A binder for the tautomerase PptA from Gammaproteobacteria had two kinds of chemistry to satisfy at this site: a β-strand edge that offered backbone hydrogen bonds, and a neighbouring helical surface that offered mostly apolar side chains. All structures and outcomes here were computed rather than measured, so every effect on binding is a prediction.

Target sequence: MPHVKIQHFPQVLSQSAKNTLAEEITRVITQALQCDAGVVSIAIEQVSADDWQTQVYRPEIENKKDSLIKVPNY

Starting binder, a 75-residue minibinder: DNDLPVIRIDMDDGRTPTARAQPRDEDTLEINLELRDNNTGSVRTRTVIVPLDPGMTLVDIILVAFRALAAFIRS

Backbone model:
């Protein structure tokens, strides 16, 4: 079950931009991994420069509900 | 600042692909790809250089980096 996490430095993304990312990334993942779109989850988080070295590879970021832009149907 | 988007995919098979995008110069974007296999501890890496058009947004950069990562996973 692929969980995609996107982290970027401080830049505000509009809801429209987030919707575009969710749609396009899901399409690419389903084609590349041959999986159903319903099993894909995508999270995006703005990370400050201070937190970059300590947070980018930490699992707790991937579990935050507020950061999900694609919710799995399970 | 050279810290542009980082993409991470947690896969069910124990692999964790990542991509880091940064500007290389005014016309090119450098994408650093890593595929970590947590079952074996092995890591594959690749650097891909793609055109950076003046009109590219953060969304465009994320998508270009993601497509490169997906192709790297399959290679």

In the starting model, the binder's first strand paired with the target's, with V6, R8 and D10 making backbone hydrogen bonds to target Q7, K5 and H3, respectively. The binder's helix laid L58, V59, I62, L63 and F66 along an adjoining, largely hydrophobic surface. This design was the current lead at the outset.

The A70W design had a predicted interface far worse than that of the current lead. In the binder's helix, A70 had only grazed target V28 and A32, and with tryptophan there the complex could not be modelled with confidence. The rigid indole may have been too bulky to fit between the helices.

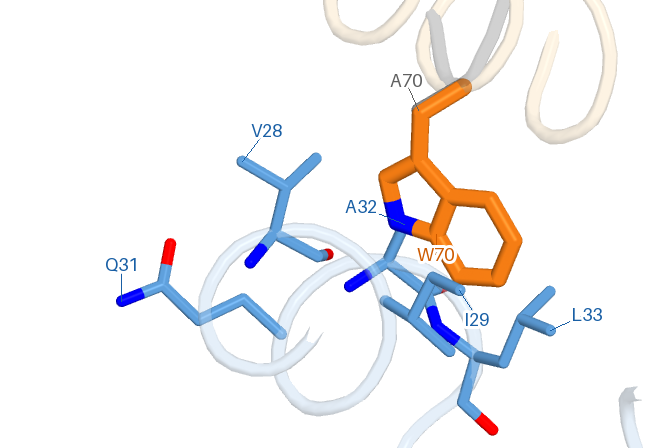
A70W laid onto the earlier design's pose near target V28, A32 and L33, with the old side chain gray, the new one orange and target residues blue. Throughout, dashed lines are the polar contacts of just the one model drawn; some don't hold up in repeat predictions, and the text doesn't count them.

For the F72L design, the predicted strength of binding was about unchanged. Neither phenylalanine nor leucine at this helical position made a lasting contact with the target, so the interface was presumably indifferent to the exchange. The current lead was retained.

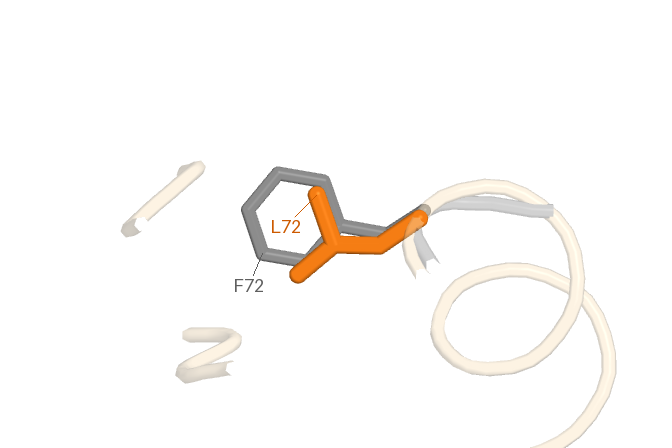
F72L, with no target residue close enough to be drawn.

With I7V, the modelled interface became neither stronger nor weaker. In the binder's pairing strand, I7 had brushed target V4, K5 and I6, whereas valine brushed only K5. Both side chains are β-branched and suit a strand, and the lost methyl group apparently contributed little. The mutation was not kept.

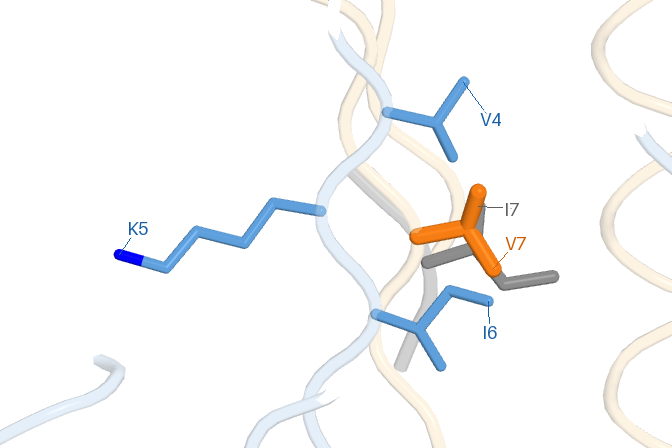
I7V beside target V4, K5 and I6.

L58R lowered predicted binding sharply. L58, near the start of the binder's helix, had packed against target H8, Q11 and L13, but the arginine design yielded no reliable binding pose. Although two of those neighbours are polar, a long, charged side chain probably could not reproduce the compact apolar fit of leucine.

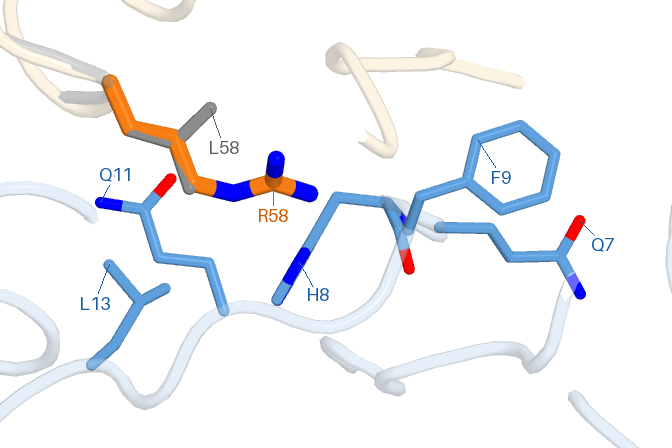
L58R laid onto the earlier design's pose, near target H8, Q11 and L13.

The A70M design was expected to bind about as tightly as the current lead. Methionine packed against target V28, which alanine had scarcely reached. A flexible apolar chain thus seemed to be accommodated where tryptophan was not, but the added contact brought no clear benefit and A70 stayed.

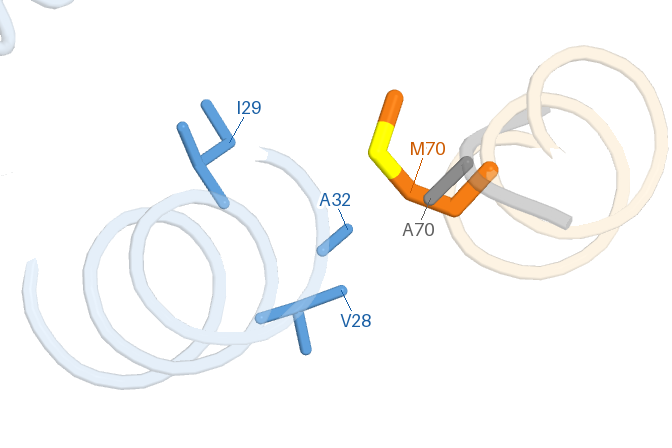
A70M near target V28, I29 and A32.

V6Y+D12M left an about equally good binder in the predictions. On the binder's strand, Y6 preserved valine's backbone hydrogen bond to target Q7 and its packing on W52 and V56, and also lay against Q7. In the following loop, M12 still packed on target M1 but lacked the aspartate's hydrogen bond to the M1 backbone. Elsewhere, binder I7 gained packing on target I6, and binder R67 came close to the like-charged target R27. Gains and losses may have cancelled, but the two mutations could not be judged separately and neither was kept.

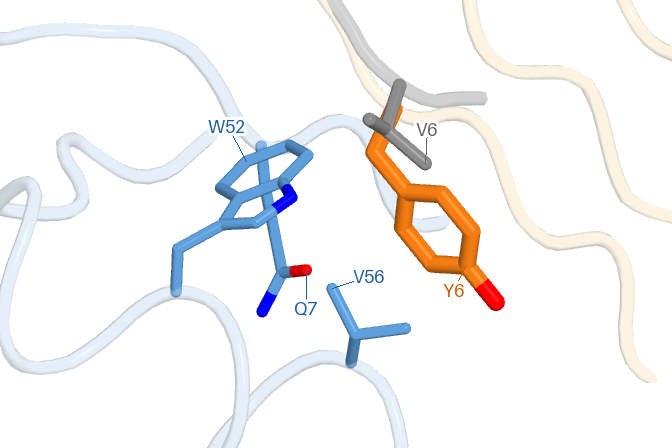
V6Y, from the V6Y+D12M design, beside target Q7, W52 and V56.

The predicted interface of R67K was roughly equal to that of the current lead. R67, in the binder's helix, had formed a salt bridge with target E24, whereas lysine rested against target V28. Either the salt bridge was worth little, as is common for exposed ion pairs, or the new packing made up for it. Arginine was retained.

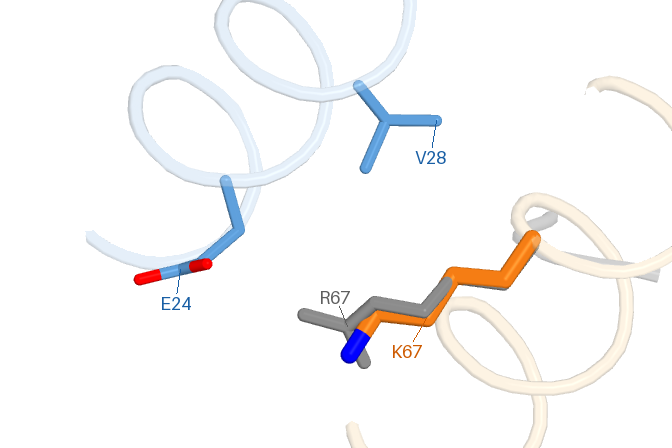
R67K near target E24 and V28.

For the L58H design, predicted binding strength fell steeply. Leucine's packing against target H8, Q11 and L13 gave way to a complex that could not be placed with confidence. Histidine is shorter than arginine and usually neutral, which suggested that charge was not the only difficulty: a flat, polar ring also seemed a poor substitute for leucine.

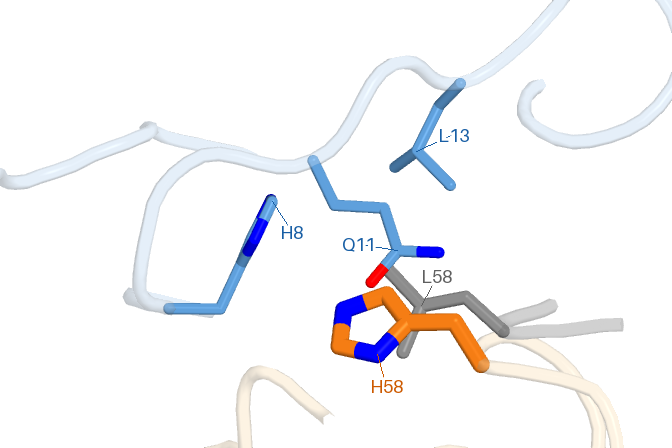
L58H near target H8, Q11 and L13.

With A70R, the modelled interface became much weaker. Alanine's glancing contacts with target V28 and A32 were replaced by no dependable pose at all. Since methionine had been tolerated, length alone seemed an unlikely cause, and the large, charged guanidinium group probably suited this apolar patch badly.

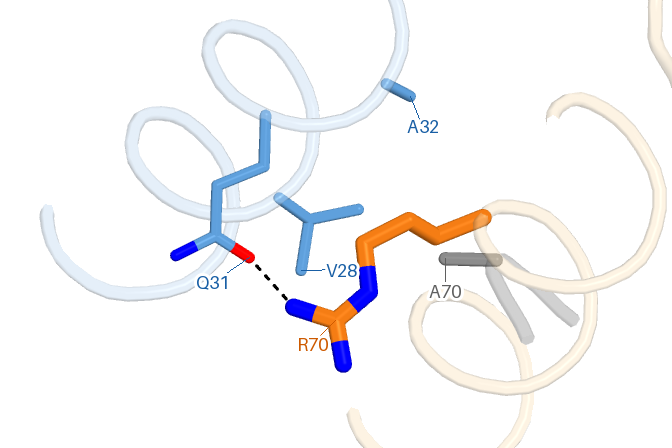
A70R near target V28, Q31 and A32.

D3E+A70I kept predicted binding steady. In the binder's N-terminal loop, D3 had lain against target F9, while the longer glutamate hydrogen-bonded to target W52. In the helix, I70 packed on target V28, as methionine had. Together the new contacts gave no net advantage, and the starting design remained the current lead.

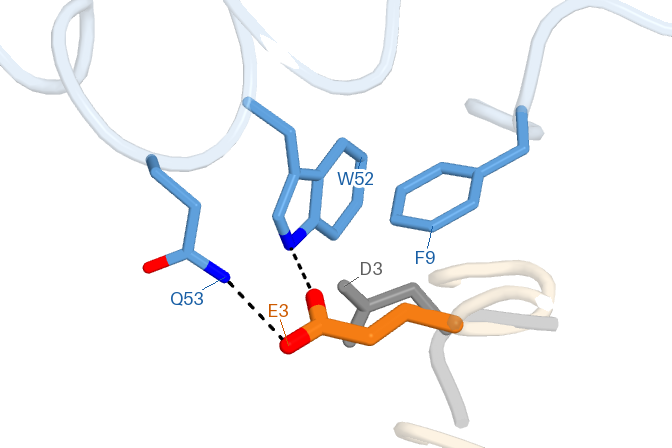
D3E, from the D3E+A70I design, near target F9, W52 and Q53.

The P5V design was expected to bind far more tightly than the current lead. P5, early in the binder's strand, had touched target Q7 and H8 only lightly, and valine's contacts with these and with target I6 and W52 were also light. The more telling changes were next door, where binder L4 gained a backbone hydrogen bond with target F9 and binder D3 packed on target W52. Proline lacks an amide hydrogen and restricts the backbone, whereas valine favours extended conformations, so the mutation probably let the strand pair over a greater length. This design became the current lead.

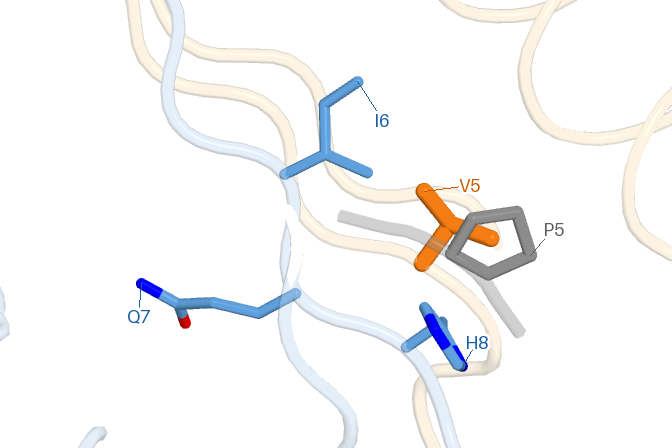
P5V beside target I6, Q7 and H8.

L4E, made on that background, left a weaker predicted binder. Glutamate kept the strand's backbone hydrogen bond with target F9 but lost leucine's packing on that residue, and binder I9 lost its packing on target I29. Backbone pairing evidently was not this position's whole contribution, and the aromatic ring appeared to prefer an apolar neighbour. L4 was retained.

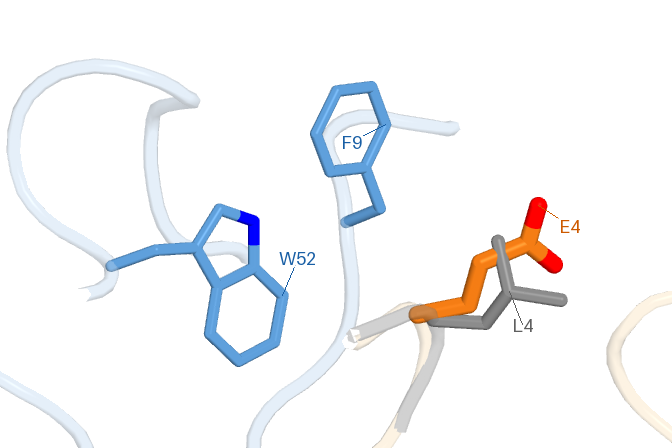
L4E near target F9 and W52.

The predicted interface of L58I was worse than that of the current lead. Isoleucine still packed on target H8, Q11 and L13 and even added a backbone hydrogen bond to Q11, while binder I9 again lost contact with target I29. The local contacts did not explain the decline, although β-branching may have altered how the helix was seated. Leucine stayed, having outperformed even its own isomer.

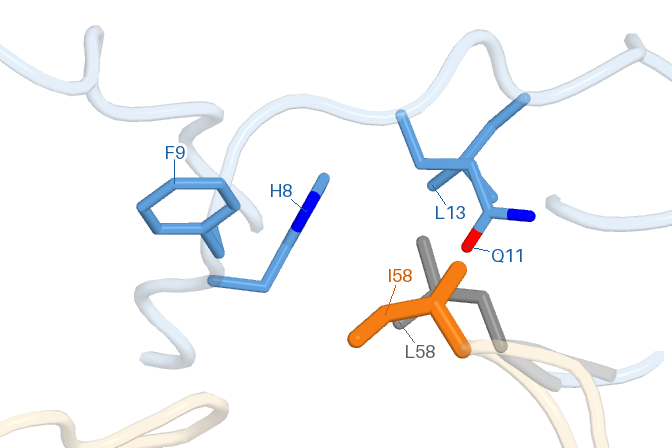
L58I among target H8, F9, Q11 and L13.

For the D1S+D3E design, the predicted strength of binding grew. At the binder's N-terminus, D1 had made no consistent contact, whereas S1 packed on target W52. Position 3 went from packing on W52 as aspartate to grazing it as glutamate. Removing a charge may have helped the terminus settle against the indole, but neither mutation was tested alone, so the gain belonged to the pair. Both were carried forward with P5V as the current lead.

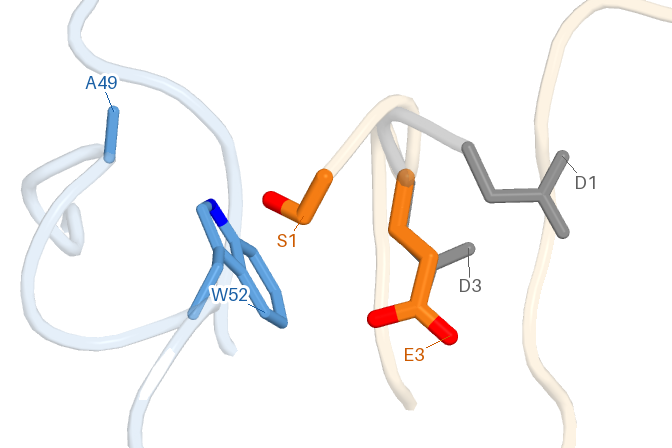
D1S+D3E near target A49 and W52.

With A70I alone on this background, the modelled interface was no stronger and no weaker. Isoleucine again packed on target V28, where alanine had made only slight contact. Meanwhile, binder L4 and L58 lost their packing on target F9, and binder I9 its packing on target I29. The local gain may have been offset by small shifts elsewhere, and A70 was kept.

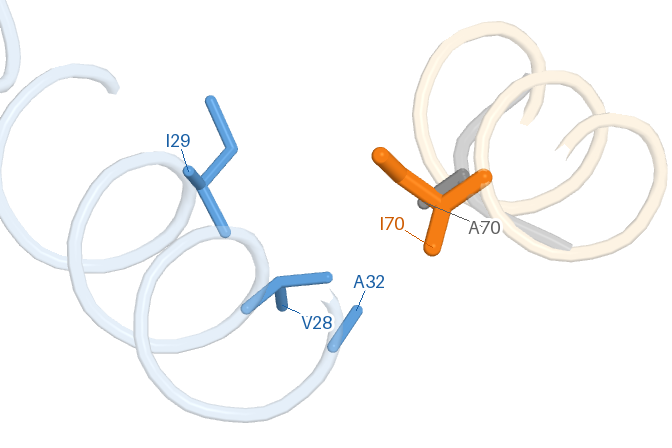
A70I near target V28, I29 and A32.

F66R greatly lowered predicted binding. From the middle of the binder's helix, F66 had packed against target V4, I25, V28 and I29, and the arginine design had no trustworthy pose. That wholly aliphatic patch offered no partner for a charge, so burying a guanidinium group there was probably too costly.

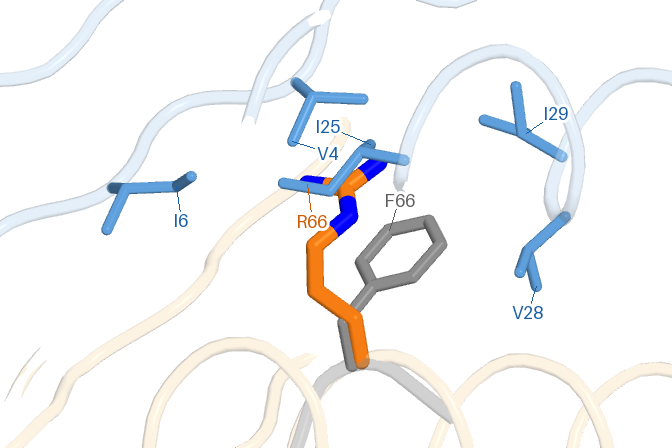
F66R laid onto the earlier design's pose, among target V4, I6, I25, V28 and I29.

The F66V design was expected to bind more tightly than the current lead. Valine retained phenylalanine's packing on target I25 and V28 but no longer reached V4 or I29, and binder I9 also lost its packing on I29. The contacts alone did not account for the improvement. A smaller side chain that remained apolar may have let the helix sit more comfortably. The mutation was kept.

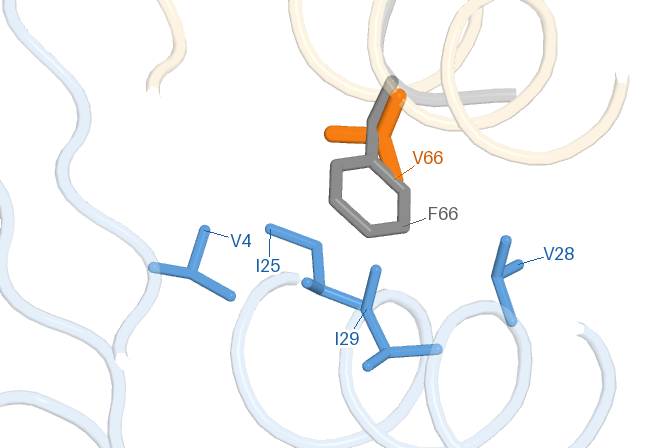
F66V among target V4, I25, V28 and I29.

The best design overall was therefore D1S+D3E+P5V+F66V, which had a confidently modelled interface and was predicted to bind far better than the starting design.

Final binder: SNELVVIRIDMDDGRTPTARAQPRDEDTLEINLELRDNNTGSVRTRTVIVPLDPGMTLVDIILVAVRALAAFIRS

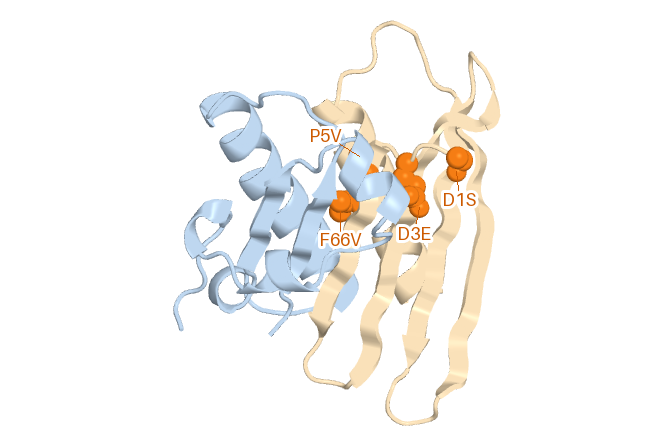
The final complex, with the target pale blue, the binder pale orange and the side chains that differ from the start shown as orange spheres.

For this target, the predictions favoured an extended edge strand, with binder positions 4, 6, 8 and 10 pairing with the backbone of target F9, Q7, K5 and H3. Valine served much better than proline at position 5, and leucine better than glutamate at position 4, against target F9. Serine at position 1 and glutamate at position 3, near target W52, were favoured as a pair. The final model also placed binder I9 and M11 on target V4 and L33, and binder D10 in a salt bridge with target K5, although these side chains were never varied.

On the helix, the predictions favoured apolar side chains of suitable shape over added bulk: leucine at position 58, against target H8, F9, Q11 and L13, and valine at position 66, against target I25 and V28. Binder V59, I62 and L63, also unvaried, covered target L21 and its surroundings. Alanine sufficed at position 70, with methionine and isoleucine tolerated, and the conservative changes at positions 7, 67 and 72 made little difference. The choices to avoid, according to the models, were arginine at position 58, 66 or 70, histidine at 58, tryptophan at 70 and, less severely, isoleucine at 58.